The starting design is an antibody Fv whose heavy-chain loops rest on strands and loops of the PRC barrel domain of *Lactiplantibacillus plantarum* ribosome maturation factor RimM. All structures and binding outcomes are computed, not measured.

Target: AGEYYYHQIVGLQVVTTADEPLGTIKEILSPGANDVWVVKRDHGQSDVLLPKIPQVIKDVDLDAGVVTVELMEGL

Starting design: VH: QVQLVQSGAEVKKPGSSVKVSCKASGYNFIIYQMHWVRQAPGQGLEWIGVIGVYRSRTAYNQKFKGRATITADKSTSTAYMELSSLRSEDTAVYYCARLPPREGLDSDDNNVWGQGTLVTVSS VL: QIQLTQSPSSLSASVGDRVTITCSASSSVKYLYWYQQKPGKAPKAWIYKTSNLASGVPSRFSGSGSGTDYTLTISSLQPEDFATYYCQQDYQYPVTFGGGTKVEIK

The predicted pose of the binder on its target:
């Protein structure tokens, strides 16, 4: 429940809880206790690093290819 | 090639409703918001509301007092705006628009407008 | 809601003139957007996020400002710049637009 393999997540489109596009998941980093989902953004903007925690990753819709995230200050 | 193509002009009587469509192409429709804006003849621009397509979440300008309903059909990449209880003051060109995101993305590709739909309300 | 007051409401200027249009917000906004609209046409994105020119916009246009006070400047007015210009904020809903500035070329 809520567990996902790398290939299921990389490539998903990311939308915010403000209903706006953020980018595309390009990789997952596993530095320790929590995975970090790396979002590639358009137009050469810096990557966004999303900790895989319930406060940030709100929903994963594999059928639609969309991840819903809440942006926290400092992300 | 981002395009928004709207339905044709309408002539309506006071008290009726109109539903304007906006077909999107050239981008991933479901992850963007769609805004509706109108312009009465000789007047400025007035925001009606927005839909976040993926979650079907809407926000409306209070001025429309629950008369406006914005919807989207993900399968046809089409947004709709319905305005009920029409008055002569509702005569305007109605635009759908993909406006720039408020959070984080910086792209002129995110701002595209439909061609407009003239709605004329006359007795 | 945040009201945007544009000044002037209209102006007439000669080719080559420097033109400045102001947009004043009733409370602070994060970014301001500008649109150009010609008669019978939809608005076109002109300046986004205060100072960035939209694709295809000539370099004689610039935008600046912060907080409540923003400007659009045309350094050397050209005949094709005849249009109405609108400012817009989306910092708070409802999204609001300025009343427009009609630019006429003598």
């Amino acid at each position: 429940a809520g567990e996902y393999y790398y290939h299921q997540i990389v490539g998903l489109q990311v939308v915010t809880t403000a209903d706006e596009p953020l980018g595309t998941i390009k990789e997952i980093l596993s530095p320790g206790a929590n995975d970090v989902w790396v979002v590639k953004r358009d137009h050469g903007q810096s990557d966004v690093l999303l900790p895989k925690i319930p406060q940030v990753i709100k929903d994963v819709d594999l059928d639609a290819g969309v991840v819903t995230v809440e942006l926290m200050e400092g992300l | 090639q981002v395009q928004l193509v709207q339905s044709g002009a309408e002539v309506k009587k006071p008290g009726s409703s109109v539903k304007v469509s906006c077909k999107a192409s050239g981008y991933n429709f479901i992850i963007y918001q769609m805004h509706w804006v109108r312009q009465a003849p000789g007047q400025g621009l007035e925001w009606i509301g927005v839909i976040g397509v993926y979650r079907s979440r809407t926000a409306y300008n209070q001025k429309f007092k629950g008369r406006a309903t914005i919807t989207a059909d993900k399968s046809t990449s089409t947004a709709y705006m319905e305005l009920s209880s029409l008055r002569s003051e509702d005569t305007a060109v109605y635009y759908c628009a993909r406006l720039p995101p408020r959070e984080g993305l910086d792209s002129d590709d995110n701002n595209v407008w439909g061609q407009g739909t003239l709605v004329t309300v006359s007795s | 809601q945040i009201q945007l007051t544009q000044s002037p409401s209209s102006l007439s200027a000669s080719v080559g003139d420097r033109v400045t249009i102001t947009c004043s917000a009733s409370s602070s906004v994060k970014y301001l957007y500008w649109y150009q609209q010609k008669p019978g046409k939809a608005p076109k994105a002109w300046i986004y996020k205060t100072s960035n020119l939209a694709s295809g916009v000539p370099s004689r246009f610039s935008g600046s400002g912060s907080g409540t006070d923003y400007t659009l400047t045309i350094s050397s007015l050209q005949p094709e710049d005849f249009a109405t210009y609108y400012c817009q904020q989306d910092y708070q809903y409802p999204v609001t637009f300025g009343g427009g500035t009609k630019v006429e070329i003598k």

Numbering is sequential along each chain. Heavy-chain CDR-H1 lies against target Q13 and P21, CDR-H2 meets target D19, D61 and V66, and CDR-H3 reaches target E20 and H43.

The first trial, heavy-chain S107→D, replaces a CDR-H3 serine that rests against target H43. Predicted binding is essentially unchanged, so the starting design remains the template. The aspartate only grazes target Q45 and apparently finds no partner for its charge.

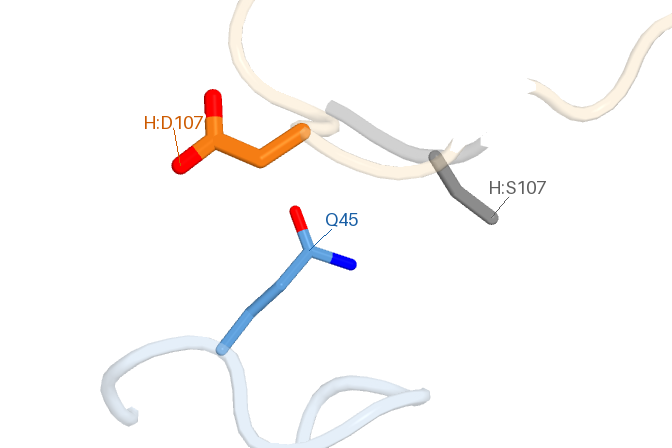
Heavy-chain S107→D beside target Q45, with the old side chain gray (overlaid on the new pose), the new one orange and the target blue. Only one of the repeated predictions is pictured each time, with dashes for its possible hydrogen bonds; a bond that most other predictions lack is treated as absent in the text.

Heavy-chain P101→G removes a CDR-H3 proline that lies against target E20. Computationally, the variant binds more favorably and becomes the template. Glycine hardly reaches E20, and heavy-chain Q33 loses its hydrogen bond to the target A18 backbone, but heavy-chain E103 now touches and hydrogen-bonds to target T16. A smaller, more flexible residue probably lets the loop settle closer.

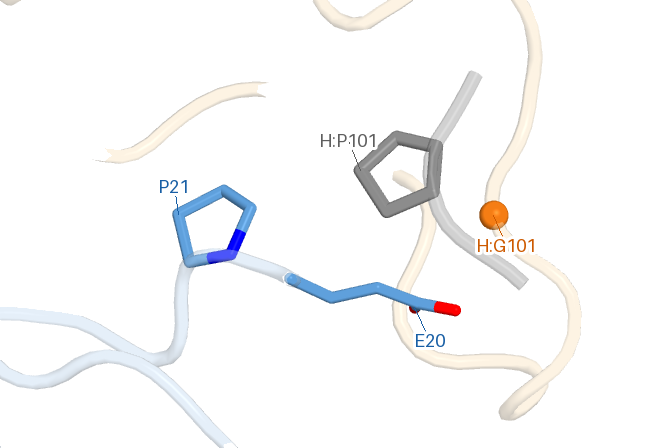
Heavy-chain P101→G with target E20 and P21.

Heavy-chain Y32→N/D108→A changes a CDR-H1 tyrosine on target P21 and a CDR-H3 aspartate that brushes target H43. Binding should persist at about the same strength, and the template stays. The asparagine keeps the P21 contact, while the alanine has no stable partner. Gains nearby, including a hydrogen bond from heavy-chain N28 to target Q13, bring no net benefit.

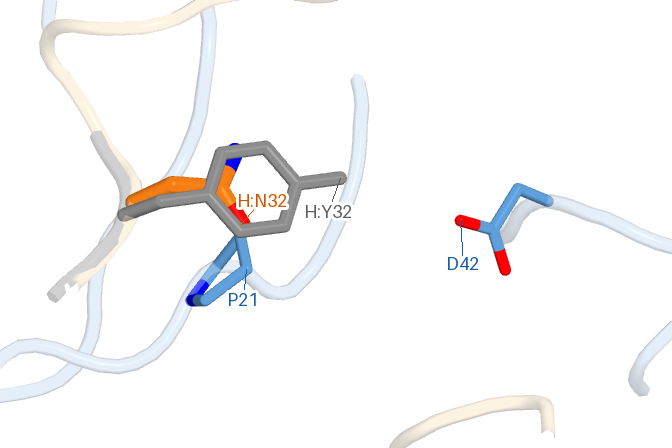
Heavy-chain Y32→N with target P21 and D42.

Heavy-chain G101→R puts a long, charged side chain where glycine skims target E20. Predicted affinity falls far below that of the template. The arginine forms a salt bridge with target D42, lies on target P21 and hydrogen-bonds to its backbone. However, heavy-chain E103 loses target T16, and heavy-chain L105 loses its backbone hydrogen bond to target R41. The added bulk seems to displace CDR-H3, costing more than the salt bridge returns.

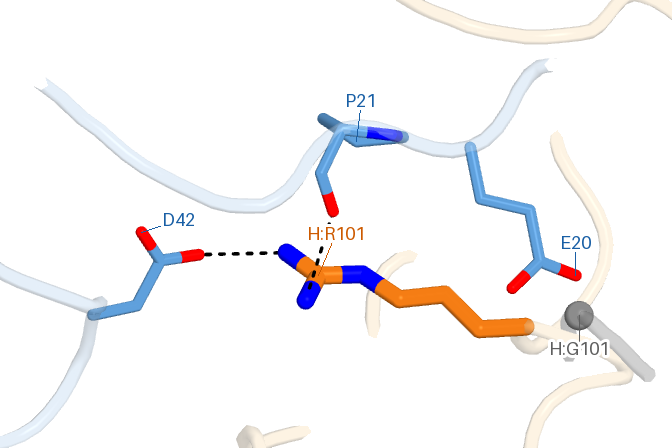
Heavy-chain G101→R with target E20, P21 and D42.

Heavy-chain I31→V/G101→A shortens the CDR-H1 isoleucine on target Q13 and P21 and adds a methyl group to the glycine near target E20. Modelled binding is reduced, and the pair is dropped. Valine adds target V15 to its contacts and alanine meets E20, but heavy-chain E103 no longer nestles against target T16 and E20. This fits a preference for glycine at heavy-chain 101, although the valine may contribute.

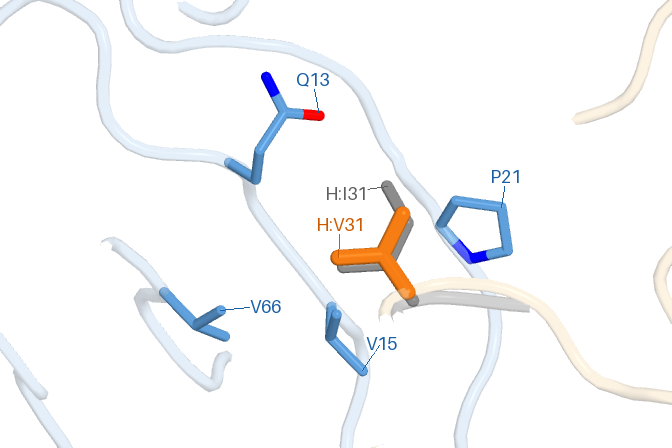
Heavy-chain I31→V with target Q13, V15, P21 and V66.

Heavy-chain I31→P/G52→A alters the same isoleucine and a CDR-H2 glycine that scarcely reaches target D19. The variant is computed to bind more favorably, and both substitutions enter the template. Proline keeps only target Q13, while alanine sits against D19. Heavy-chain N28 now touches Q13, heavy-chain Y32 hydrogen-bonds to target D42, and heavy-chain Q33 trades packing against D19 for a hydrogen bond to its backbone. Proline may shape CDR-H1 while alanine fills a small gap, but their effects cannot be separated.

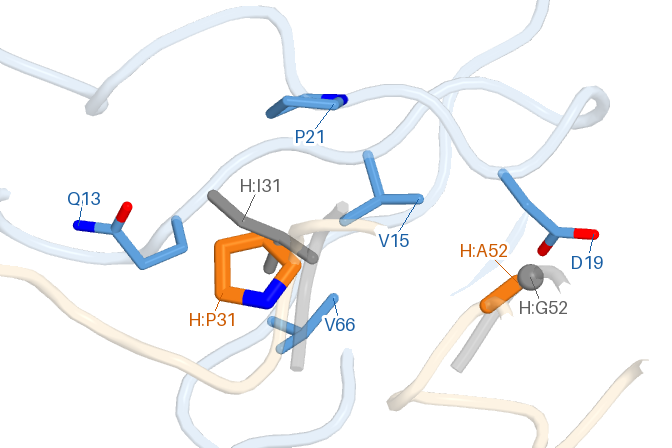
Heavy-chain I31→P/G52→A with target Q13, V15, D19, P21 and V66.

Heavy-chain P31→M/S107→H replaces the proline on target Q13 and the serine now against target H43 and Q45. Binding is expected to weaken, so the template stands. Methionine spreads across target Q13, V14, V15, P21 and V66, and histidine keeps only H43. Heavy-chain N28 loses Q13 and heavy-chain Y32 loses its bond to target D42, suggesting that wider hydrophobic coverage does not make up for a disturbed loop. The histidine may share the cost.

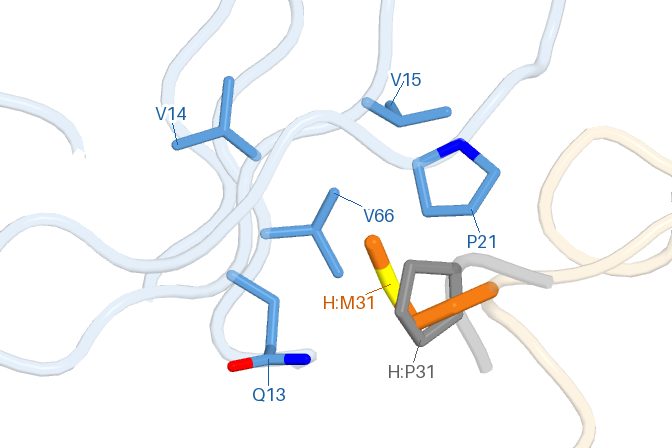
Heavy-chain P31→M with target Q13, V14, V15, P21 and V66.

Heavy-chain P31→L/R57→N changes that proline together with a CDR-H2 arginine salt-bridged to target D19. Predicted affinity drops sharply relative to the template. Leucine still touches target Q13, but asparagine offers D19 only a neutral hydrogen bond, and the same heavy-chain N28 and Y32 interactions disappear. Lost charge pairing plausibly compounds a shift in CDR-H1.

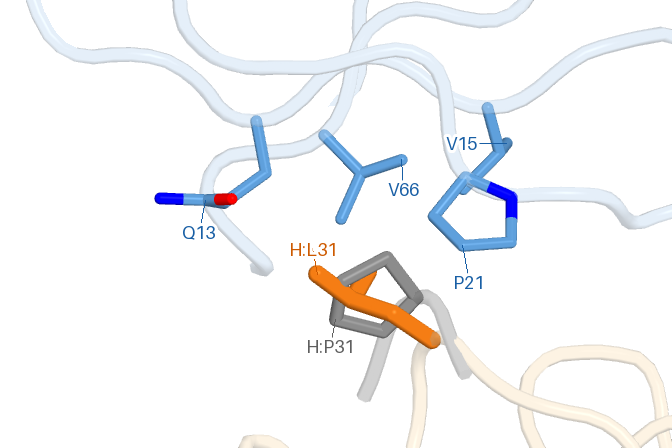
Heavy-chain P31→L with target Q13, V15, P21 and V66.

Heavy-chain Y54→V replaces a CDR-H2 tyrosine that hydrogen-bonds to target D61 and lies across target D61, A64 and V66. Modelled binding is greatly reduced, and tyrosine is retained. Valine reaches only V66. It is short and has no side-chain donor for the aspartate, which likely explains the loss.

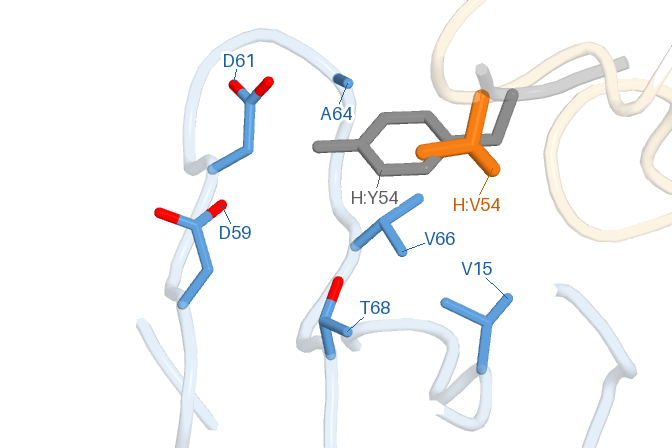
Heavy-chain Y54→V with target D61, A64, V66 and their neighbors.

The next trial, heavy-chain R102→Q/light-chain D90→N, changes a CDR-H3 arginine whose backbone hydrogen-bonds to target E20 and a CDR-L3 aspartate with no lasting target contact. In the computation the variant binds more favorably, and it becomes the template. Glutamine keeps the backbone bond, asparagine stays off the target, and heavy-chain R57 gains packing against target D19. These small changes do not clearly explain the improvement or show which substitution supplies it.

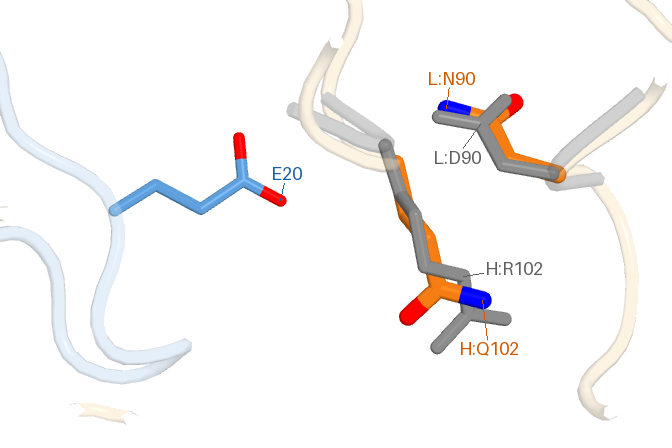
Heavy-chain R102→Q/light-chain D90→N with target E20.

Heavy-chain P31→I/light-chain L32→I returns isoleucine to the position on target Q13 and alters a CDR-L1 leucine that makes no stable target contact. Binding is predicted to weaken, and neither is kept. Heavy-chain I31 covers target Q13, V15, P21 and V66, while light-chain I32 remains out of contact. Proline's value may therefore lie in backbone restraint, though an indirect light-chain effect is possible.

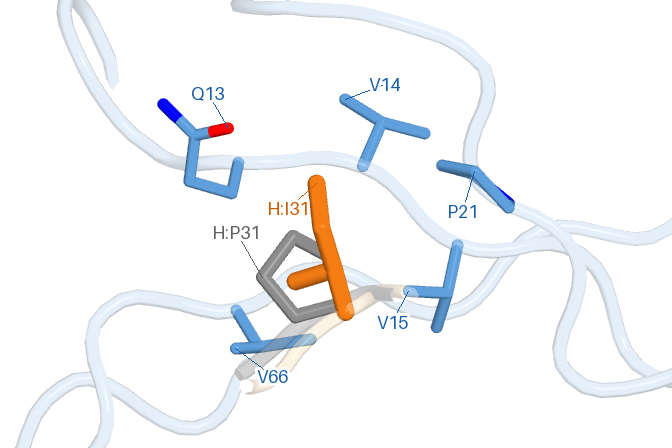
Heavy-chain P31→I with target Q13, V14, V15, P21 and V66.

Heavy-chain D109→E/N110→G acts on CDR-H3, where the aspartate touches and hydrogen-bonds to target H43 near the like-charged target D42, and the asparagine grazes D42. Computed affinity roughly matches that of the template, which is retained. Glutamate preserves the H43 interactions without the close approach to D42, and glycine has no stable contact. Any relief of repulsion appears small or is offset by the glycine.

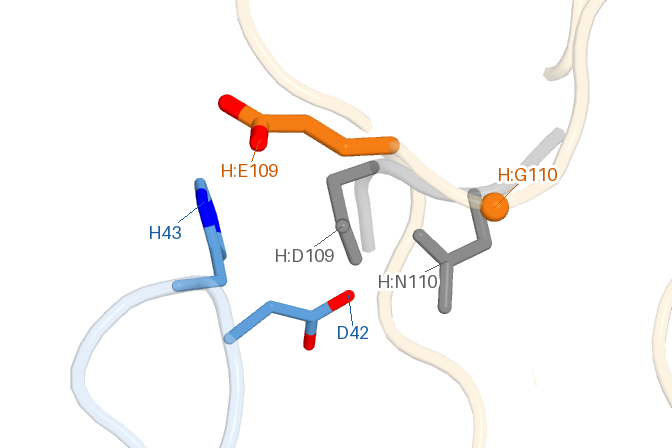
Heavy-chain D109→E/N110→G with target D42 and H43.

Heavy-chain P31→M/Y54→F exchanges the proline on target Q13 and removes the hydroxyl that bonds to target D61. Predicted binding is greatly reduced, and the template stays. Methionine meets target Q13, V15 and V66, while phenylalanine holds only V66. The drop is steeper than in the earlier methionine trial, which points to the missing hydroxyl without isolating it.

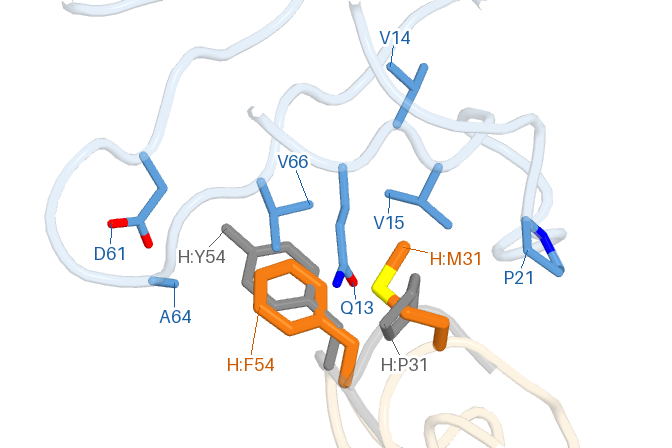
Heavy-chain P31→M/Y54→F with target Q13, V15, D61, V66 and their neighbors.

Heavy-chain P31→V/R57→Q replaces the proline on target Q13 and the arginine that lies against and pairs with target D19. Computationally, the variant binds less favorably than the template. Valine touches target Q13, V15 and P21, but heavy-chain N28 loses Q13, and glutamine hardly reaches D19. Both the lost salt bridge and a looser CDR-H1 may contribute.

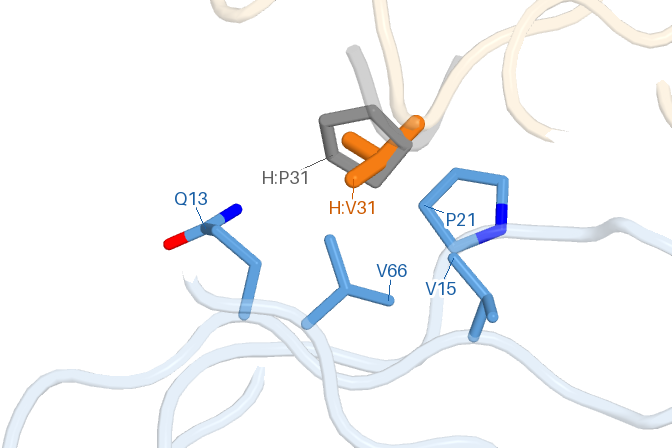
Heavy-chain P31→V with target Q13, V15, P21 and V66.

Heavy-chain Y54→H puts a smaller, polar ring in place of the tyrosine on target D61, A64 and V66. Binding is expected to hold about level, and the template keeps tyrosine. Histidine packs only against V66 but preserves the hydrogen bond to D61. Since valine and phenylalanine both lack that bond, it appears to matter more than the breadth of packing.

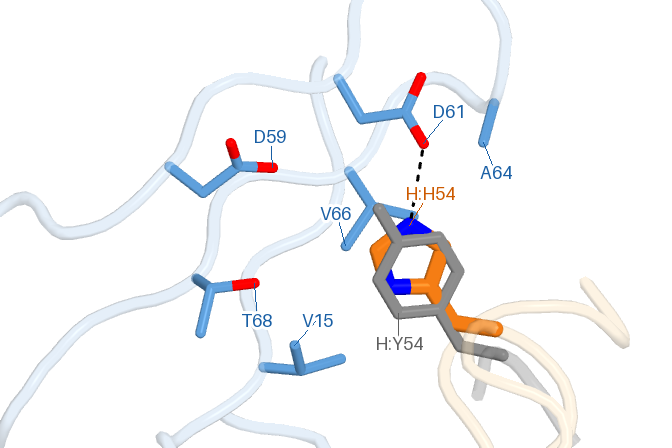
Heavy-chain Y54→H with target D61, A64, V66 and their neighbors.

The best design carries heavy-chain I31→P/G52→A/P101→G/R102→Q and light-chain D90→N. It is predicted to bind far better than the starting design, and its interface is modelled with confidence.

Final design: VH: QVQLVQSGAEVKKPGSSVKVSCKASGYNFIPYQMHWVRQAPGQGLEWIGVIAVYRSRTAYNQKFKGRATITADKSTSTAYMELSSLRSEDTAVYYCARLPGQEGLDSDDNNVWGQGTLVTVSS VL: QIQLTQSPSSLSASVGDRVTITCSASSSVKYLYWYQQKPGKAPKAWIYKTSNLASGVPSRFSGSGSGTDYTLTISSLQPEDFATYYCQQNYQYPVTFGGGTKVEIK

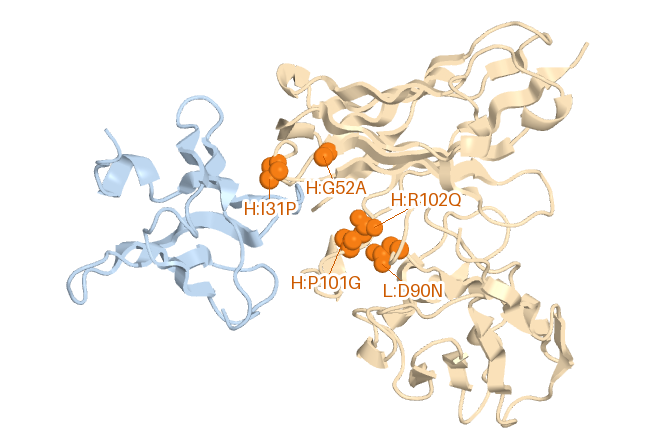
The final complex, with the target pale blue, the binder pale orange and side chains that differ from the start as orange spheres.

The predictions favor a binder that meets this target's acidic residues through heavy-chain CDR-H2. Heavy-chain 54 is best served by a ring that donates a hydrogen bond to target D61 while covering target V66, either tyrosine or histidine. Heavy-chain R55 and R57 supply positive charge to target D19, with a small alanine at heavy-chain 52 alongside. Heavy-chain 101 favors glycine, apparently so that heavy-chain E103 can reach target T16, while heavy-chain L105 and D109 hold target R41 and H43. Heavy-chain 31 favors proline, on the evidence of paired substitutions, and heavy-chain Q102 and light-chain N90 are supported only together. Heavy-chain 32 and 107 to 110 tolerate some change.

The predictions argue against a side chain at heavy-chain 101 and against losing the donor at heavy-chain 54. Less directly, they disfavor neutral amides at heavy-chain 57 and other hydrophobic residues in place of heavy-chain P31, even when these touch more of the target.